User: What surface does this minibinder cover on its target, a bacterial CoA binding protein?

Target: MTTIAIAFDEAAWIDWTLDRPRRIAVVGLSNREDRDSYKASLYLHESGYEIVPVNPGYSSVMGLKCYPSLHDVPGAVDIVNLFQRPDRVPASVEAAIVLQPKLIWMQLDIVHKQAADQARKAGIGVVMDRCIKIEHQKKLAN

Starting binder: MSEEKRRRRRALRELQEEREDEIREYVNKKRKIVMERAKRIGASLALVDLFFSLLEARLLRPVREVFRELMKQ

Structure prediction before any mutation:
Amino acid sequence: MTTIAIAFDEAAWIDWTLDRPRRIAVVGLSNREDRDSYKASLYLHESGYEIVPVNPGYSSVMGLKCYPSLHDVPGAVDIVNLFQRPDRVPASVEAAIVLQPKLIWMQLDIVHKQAADQARKAGIGVVMDRCIKIEHQKKLAN
Amino acid sequence: MSEEKRRRRRALRELQEEREDEIREYVNKKRKIVMERAKRIGASLALVDLFFSLLEARLLRPVREVFRELMKQ
């Protein structure tokens, strides 16, 4: 196995995410079924991924227990998936660093270069401005 | 940040959300129609869903870009 030394290669992190189910903490996961966060998370859940909703506004999402913050999430996660506006990203990255996922994945139109650099300095991979659902769908269509 | 700036930012977020909701509703309505037709003729539902996921992302991006620029003012 190639070490995490290729963590700065975005394509490798996308491949890693998609090659088997992972445990993903999804920050900003909405309870509204028409939202990007709900649609993407439901898709992954139905594809075998373990979804851990994180949103202070809810006690459950998709029939799963929802935690108020990343600090409340029990156990390790492979990925922290962010559906928050860029101005909220730095705080979530700080919390994610304590949790020590392998990867932080910022969804479509969410880019924060300084926070990404902070995560990388802490040894965590970063994907920005990509949708996990779309990438998974692309893999299956090939 | 002043109260005037806070009020302006809140109004812009509301407008952005309204426009994004219009796009999602439009795409979802079309997705349902095409999915139903694809099901009847045995066409790939996975490819149809991928197409509409890509269409939605493509339509949302310029809205987000415009409002991001407006928030800078």
């Amino acid at each position: 196995m190639t070490t995490i030394a290729i963590a700065f290669d975005e394509a490798a992190w996308i491949d890693w995410t998609l090659d088997r189910p992972r445990r993903i903490a999804v920050v900003g996961l909405s309870n509204r079924e028409d939202r990007d966060s709900y649609k993407a998370s439901l898709y992954l859940h139905e594809s075998g991924y373990e979804i851990v909703p994180v949103n202070p506004g809810y006690s459950s999402v998709m029939g799963l227990k929802c935690y108020p913050s990343l600090h409340d999430v029990p156990g390790a996660v492979d990925i922290v998936n962010l559906f928050q506006r860029p101005d909220r990203v730095p705080a979530s990255v700080e919390a994610a660093i304590v949790l020590q996922p392998k990867l932080i994945w910022m969804q479509l139109d969410i880019v924060h270069k300084q926070a990404a650099d902070q995560a990388r300095k802490a040894g965590i991979g970063v994907v920005m401005d990509r949708c996990i659902k779309i990438e998974h769908q692309k893999k299956l269509a090939n | 940040m002043s109260e005037e700036k806070r009020r302006r930012r809140r109004a812009l977020r509301e407008l952005q959300e309204e426009r994004e909701d219009e796009i999602r509703e439009y795409v979802n309505k079309k997705r349902k129609i095409v999915m139903e037709r694809a099901k009847r003729i045995g066409a790939s539902l996975a490819l149809v869903d991928l197409f509409f996921s890509l269409l939605e992302a493509r339509l949302l991006r310029p809205v987000r870009e415009v409002f991001r620029e407006l928030m800078k003012q």

Reply: A highly charged one. Target loops supply Arg32, Asp34, Arg35, Arg85, Leu108, Asp109 and Asp129, while target helices supply Asp36, Lys39 and a stretch bearing Lys133, Ile134, Gln137, Lys138 and Ala141. The binder lays two helices across it. All structures and outcomes here come from computer prediction, not from measurement.

User: Taking the starting binder as the working design, what do Arg24Lys and Arg64Lys do?

Reply: The mutant scores far below it, and no reliable binding arrangement emerges. Arg24, in the binder's first helix, forms a salt bridge with target Asp36, while Arg64, in the second, bridges target Asp36 and Asp109. Lysine keeps the charge, so arginine's broad, hydrogen-bonding tip may matter at one or both positions.

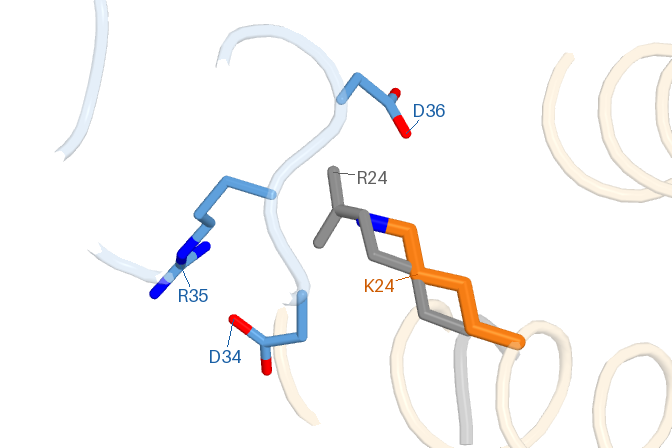
Arg24Lys near target Asp34, Arg35 and Asp36, with the old side chain in gray, the new in orange and target residues in blue. Only one of the repeated predictions is pictured each time, with dashes for its possible hydrogen bonds; the text follows the consensus of the predictions, so the two can differ.

User: What about Arg24Leu with Leu60Arg?

Reply: These replacements are predicted to destabilize the complex severely, leaving the binder's placement uncertain. Leucine cannot keep Arg24's salt bridge to target Asp36. The binder's Leu60, in the second helix, only grazes that aspartate, and an arginine there apparently cannot compensate.

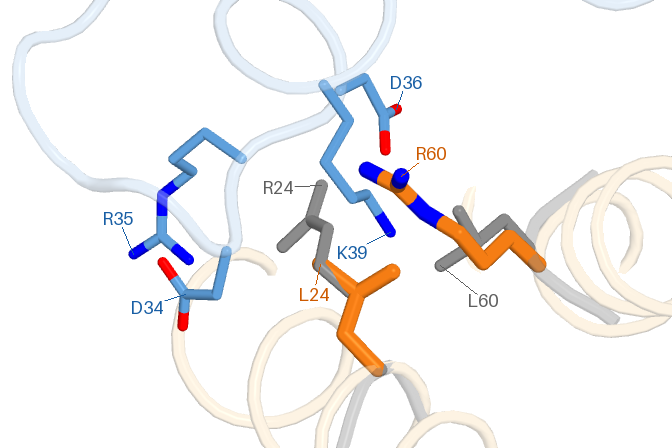
Arg24Leu and Leu60Arg overlaid on the earlier pose, with target Asp34, Arg35, Asp36 and Lys39.

User: And Arg61His with Arg64Lys?

Reply: A much weaker binder is expected, with no dependable pose. The binder's Arg61, in the second helix, rests against target Asp109 and forms salt bridges with it and target Asp129. Histidine is shorter and mostly neutral, so it probably serves this acidic patch poorly, though Arg64Lys could also be responsible.

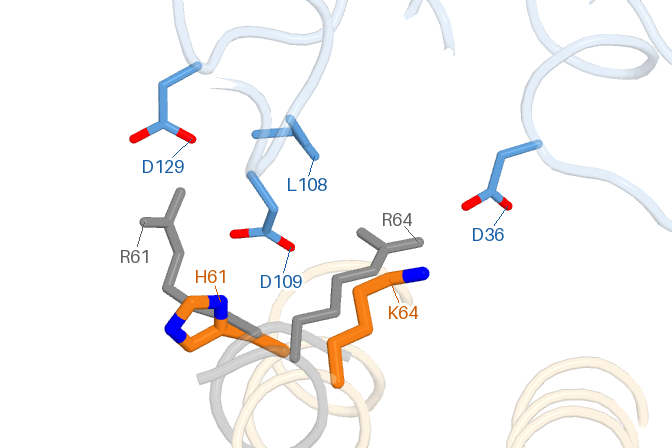
Arg61His and Arg64Lys beside target Asp36, Leu108, Asp109 and Asp129.

User: How do Asn28Asp, Leu47Lys and Ser53Asp fare?

Reply: This mutant scores above the starting binder and becomes the working design. In the second helix, Ser53 lies against target Ile134 and hydrogen-bonds to target Gln137. Aspartate keeps those contacts and adds a salt bridge to target Lys133, a plausible source of the gain, although it is not tested alone. Before and after, binder position 28 in the first helix has no consistent partner, and position 47 in the second only brushes target Ala141.

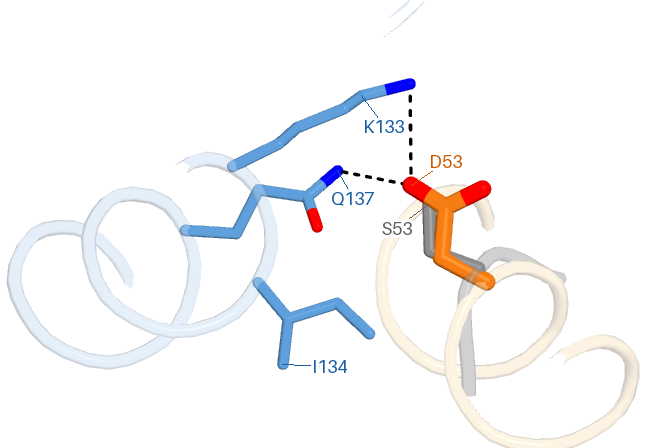
Ser53Asp with target Lys133, Ile134 and Gln137.

User: What happens with Arg6Glu and Arg10Glu?

Reply: They are predicted to stabilize the complex, and both join the working design. These positions, early in the first helix, make no lasting target contact with either side chain, so contacts do not explain the result. Glutamates might ease repulsion within this arginine-rich stretch of the binder.

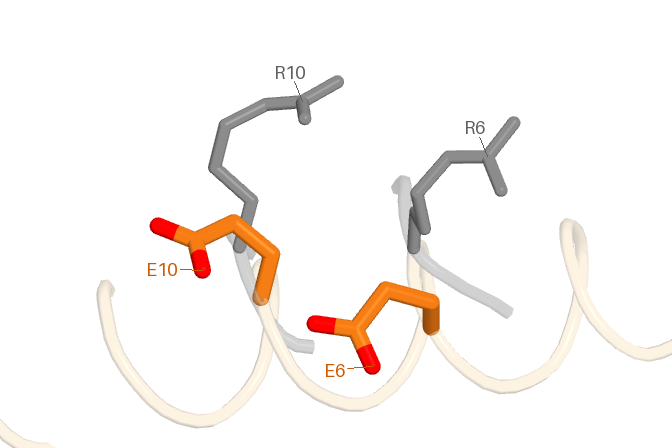
Arg6Glu and Arg10Glu, with no target residue near enough to be drawn.

User: Suppose it takes Asp21Glu and Leu50Glu?

Reply: The mutant scores far below the working design and has no convincing placement. Asp21, in the first helix, pairs with target Arg35 but lies near the like-charged target Asp34, so extra length could upset that balance. Leu50, in the second helix, nestles against target Gln137 and Lys138, where a carboxylate may be a poor substitute for a hydrophobic surface.

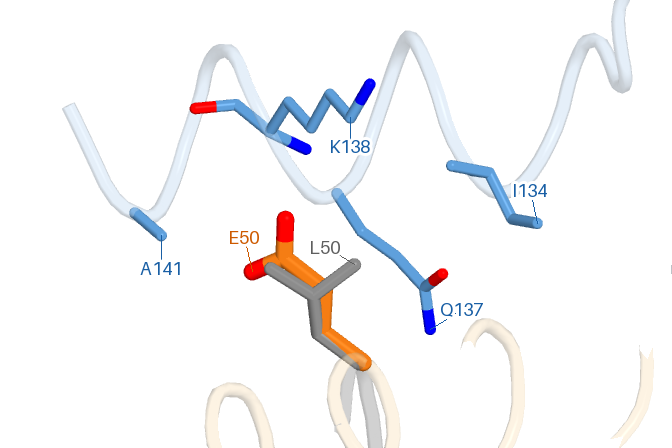
Leu50Glu overlaid on the earlier pose, with target Ile134, Gln137, Lys138 and Ala141.

User: What is predicted for Glu17Gln and Arg31Ser?

Reply: A much weaker binder. Both sit in the first helix. Glu17 forms salt bridges with target Arg32 and Arg35, whereas neutral glutamine just skims Arg35. Serine removes Arg31's like-charge encounter with target Lys39 but makes no regular contact itself, and the binder's Asp49 loses its salt bridge to target Lys133. The lost pairings seem to outweigh any relief from repulsion.

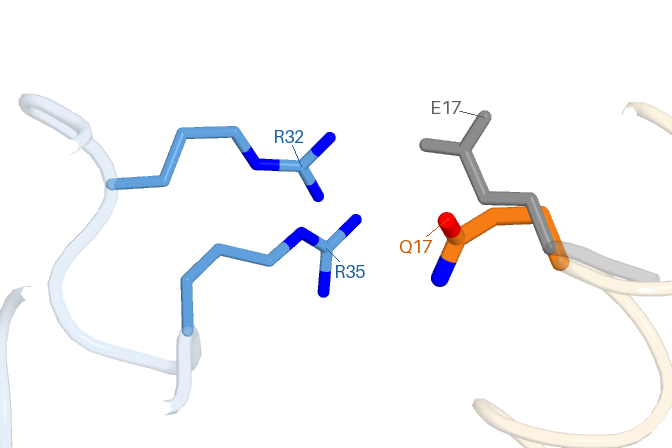
Glu17Gln with target Arg32 and Arg35.

User: And Glu25Ala together with Glu56Gln?

Reply: The mutant is expected to be a stronger binder, and it becomes the working design. Glu56, in the second helix, pairs with target Lys39 but sits near the negative target Asp36. Glutamine gives up that salt bridge and hydrogen-bonds to Asp36 instead.

Meanwhile, the binder's Asp28 takes up pairing with target Lys39, its Asp53 settles against target Lys133, and its Asp21 is no longer close to target Asp34. Better charge matching probably helps. Position 25, in the first helix, has no stable contact either way, but its contribution cannot be separated.

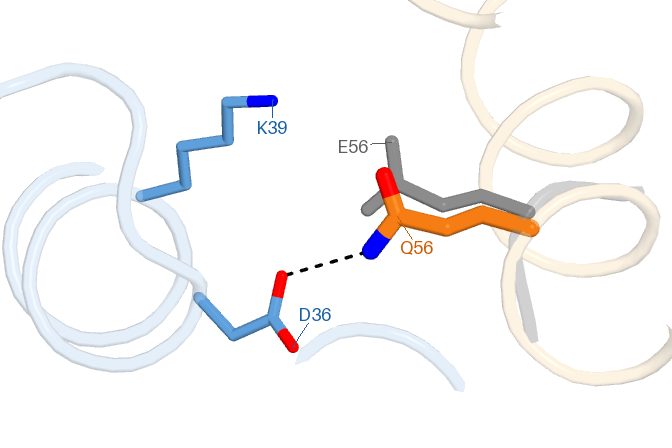
Glu56Gln with target Asp36 and Lys39.

User: What comes of Arg31Tyr, Leu50Met and Arg64Lys?

Reply: Together they are predicted to destabilize the complex greatly, with no trustworthy pose. Tyrosine removes a positive charge near target Lys39 and Lys133, but adds a bulky ring. Methionine puts a more flexible chain against target Gln137 and Lys138, and lysine alters the link to target Asp36 and Asp109. Any of these could contribute.

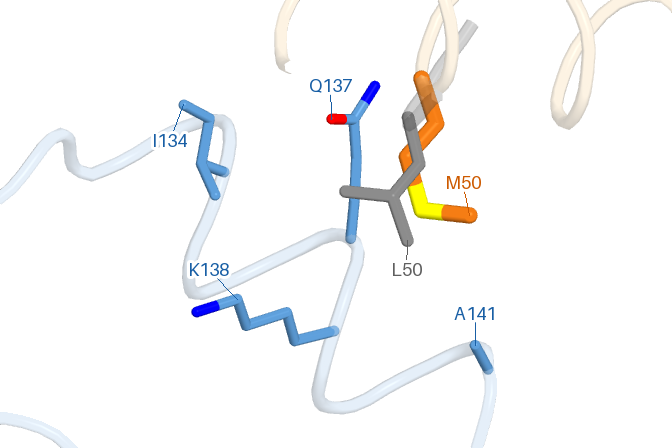
Leu50Met with target Ile134, Gln137, Lys138 and Ala141.

User: How about Asp21Trp and Asp28Tyr?

Reply: This mutant falls far below the working design in score, and its position on the target is unresolved. The binder's Asp21 now only lightly touches target Arg32 and Arg35, while its Asp28 pairs with target Lys39. Large neutral rings cannot form salt bridges and may crowd these basic residues.

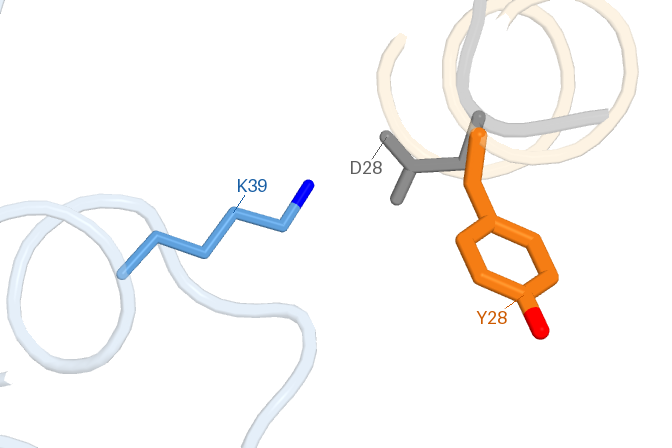
Asp28Tyr overlaid on the earlier pose, with target Lys39.

User: What do Arg31Asp and Leu54Ile give?

Reply: The prediction is a far weaker binder without a settled pose. On charge alone, aspartate should suit the nearby target Lys39 and Lys133, so the contacts offer no simple explanation there. Leu54, in the second helix, leans on target Ile134. Isoleucine branches closer to the backbone and might spoil that fit.

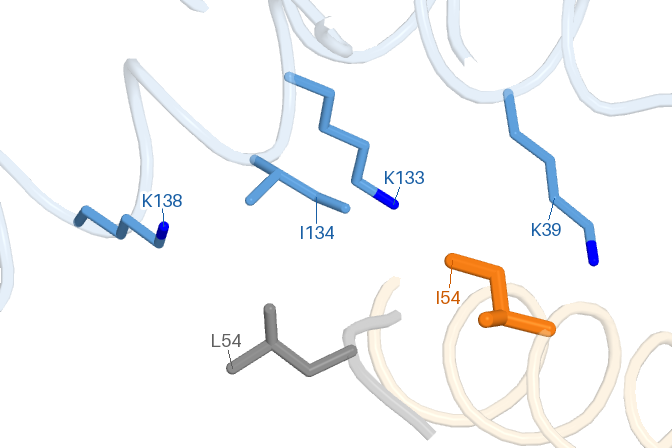
Leu54Ile overlaid on the earlier pose, with target Lys39, Lys133, Ile134 and Lys138.

User: And Arg31Lys, Arg64Ala and Arg68Ile?

Reply: The mutant scores far lower, and no clear arrangement is found. Lysine retains the positive charge near target Lys39 and Lys133. Alanine cannot reproduce Arg64's salt bridges to target Asp36 and Asp109, which seems the likeliest cost. Isoleucine also removes the charge of Arg68, a second-helix residue at the fringe of target Asp109.

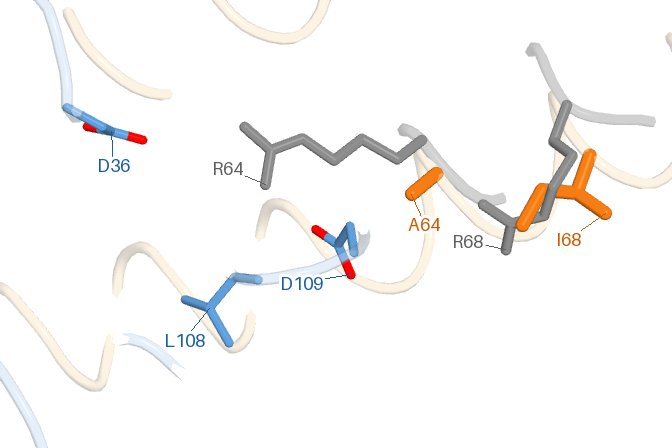
Arg64Ala and Arg68Ile with target Asp36, Leu108 and Asp109.

User: What follows from Arg13Lys, Asp53Glu and Arg61Glu?

Reply: Severe destabilization of the complex is predicted, and the pose becomes unreliable. Glutamate at binder position 61 would face the negative target Asp109 and Asp129, an obvious suspect. Yet Asp53Glu also lengthens a side chain fitted against target Lys133, Ile134 and Gln137, and Arg13Lys changes a first-helix residue that lies against target Arg85 despite their shared charge.

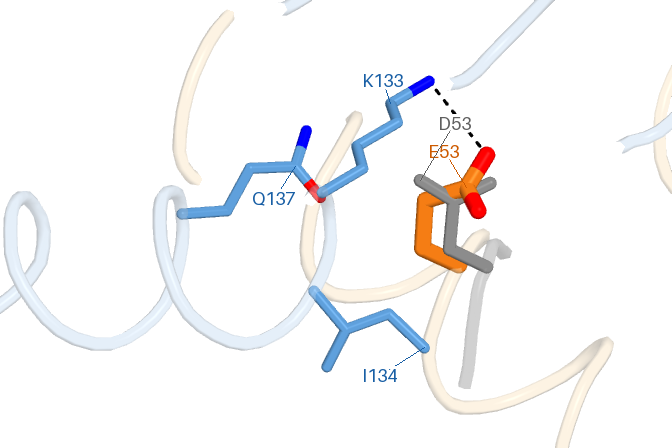
Asp53Glu with target Lys133, Ile134 and Gln137.

User: How does Leu60Glu with Arg64Tyr compare?

Reply: It scores far below the working design, without a credible binding mode. Glutamate introduces negative charge beside target Asp36, while tyrosine removes the positive charge that pairs with target Asp36 and Asp109. Both plausibly work against this acidic region.

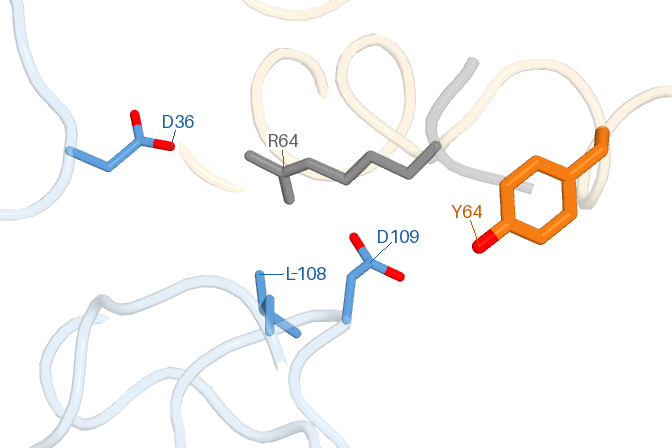
Arg64Tyr overlaid on the earlier pose, with target Asp36, Leu108 and Asp109.

User: What about Lys47Arg and Leu50Met?

Reply: This mutant is expected to be a much weaker binder. The binder's Lys47 has no persistent contact, whereas arginine hydrogen-bonds to the backbone of target Ala141. Methionine keeps Leu50's packing against target Gln137 and Lys138 and also reaches Ala141. These contacts do not account for the drop, and they show that touching more of the target need not improve a prediction.

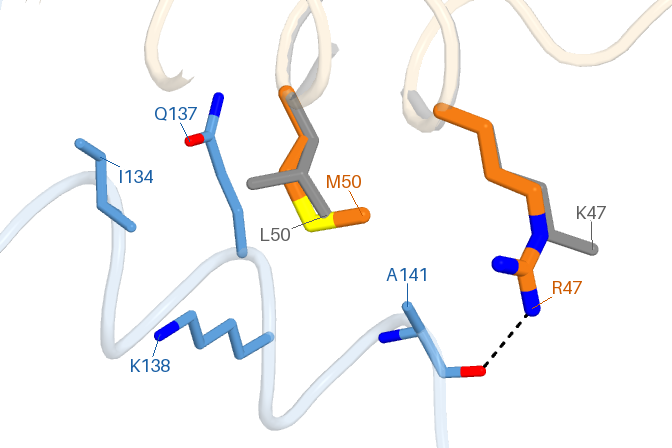
Lys47Arg and Leu50Met with target Ile134, Gln137, Lys138 and Ala141.

User: And Arg24Lys with Asp53Thr?

Reply: The pair is predicted to destabilize the complex sharply, leaving no well-defined pose. Threonine lacks the charge with which the binder's Asp53 engages target Lys133, and lysine may reproduce Arg24's pairing with target Asp36 poorly.

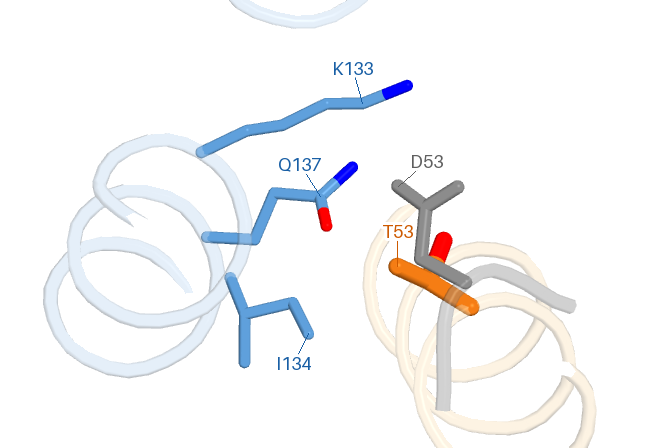
Asp53Thr with target Lys133, Ile134 and Gln137.

User: What do Glu10Phe and Asp21Ala do?

Reply: The mutant scores far below the working design, and the binder shifts on the target. Position 10 has no regular contact with either side chain, while alanine loses Asp21's slight touch on target Arg32 and Arg35. So small a contact change hardly explains the outcome, though longer-range attraction from the lost negative charges might matter.

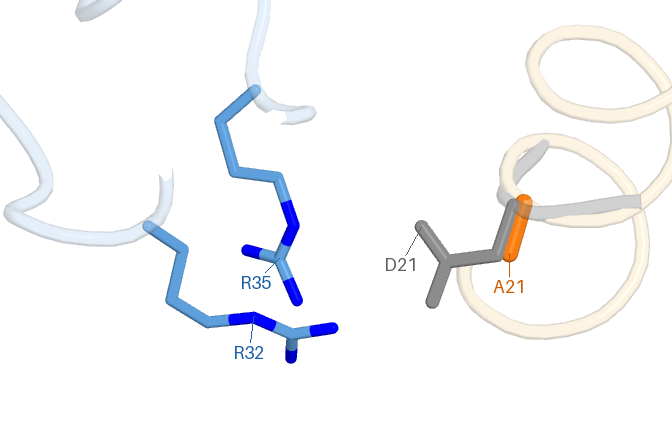
Asp21Ala with target Arg32 and Arg35.

User: What happens with Arg64Glu and Arg68Leu?

Reply: A far weaker binder is expected, with its placement in doubt. Reversing the charge at binder position 64 would turn attraction to target Asp36 and Asp109 into repulsion, and leucine at 68 removes another positive charge nearby.

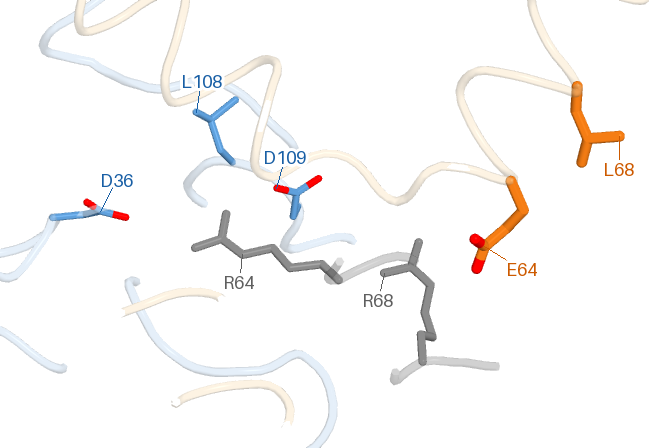
Arg64Glu and Arg68Leu overlaid on the earlier pose, with target Asp36, Leu108 and Asp109.

User: And Ala46Arg with Arg61Lys?

Reply: This mutant scores far lower than the working design. Ala46, in the second helix, has no consistent partner, and arginine there reaches target Leu140. Lysine at binder position 61 keeps the salt bridge to target Asp109 but loses the packing against it and the bridge to target Asp129. Arginine may span these aspartates better, though Ala46Arg could share the cost.

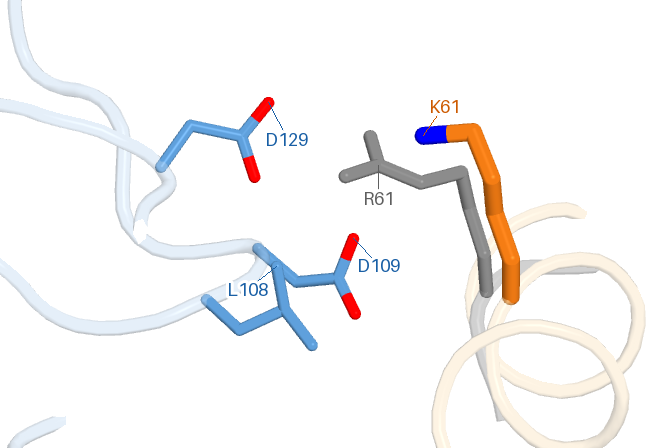
Arg61Lys with target Leu108, Asp109 and Asp129.

User: Which design comes out best overall?

Reply: The one carrying Arg6Glu, Arg10Glu, Glu25Ala, Asn28Asp, Leu47Lys, Ser53Asp and Glu56Gln. It scores far above the start, and its interface is predicted with confidence.

Final binder: MSEEKERRREALRELQEEREDEIRAYVDKKRKIVMERAKRIGASLAKVDLFFDLLQARLLRPVREVFRELMKQ

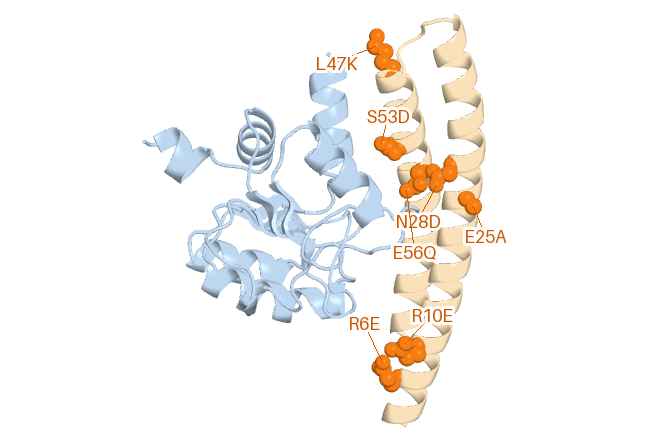
The whole final complex, with the target in pale blue, the binder in pale orange and side chains that differ from the start as orange spheres.

User: So what does this target want from a binder?

Reply: The predictions favor charges matched patch by patch, although every mutant combines replacements, so individual preferences remain inferences. Binder positions 24, 61 and 64 favor arginine, facing target Asp36, Asp109 and Asp129. Aspartates at binder positions 28, 49 and 53 pair with target Lys39 and Lys133, and neutral Gln56 offers target Asp36 a hydrogen bond. The binder's Leu50 and Leu54 provide hydrophobic packing along the target helix bearing Ile134, Gln137 and Lys138.

The predictions also favor keeping the binder's Glu17 and Asp21 near target Arg32 and Arg35, and its distant glutamates at 6 and 10. They argue against acids facing the target's aspartates, and against assuming that similar side chains are interchangeable: mutants that swap an interface arginine for lysine, or an interface leucine for methionine or isoleucine, all score far lower. Even the binder's Arg31, seemingly ill placed beside target lysines, is never replaced in a mutant that scores higher.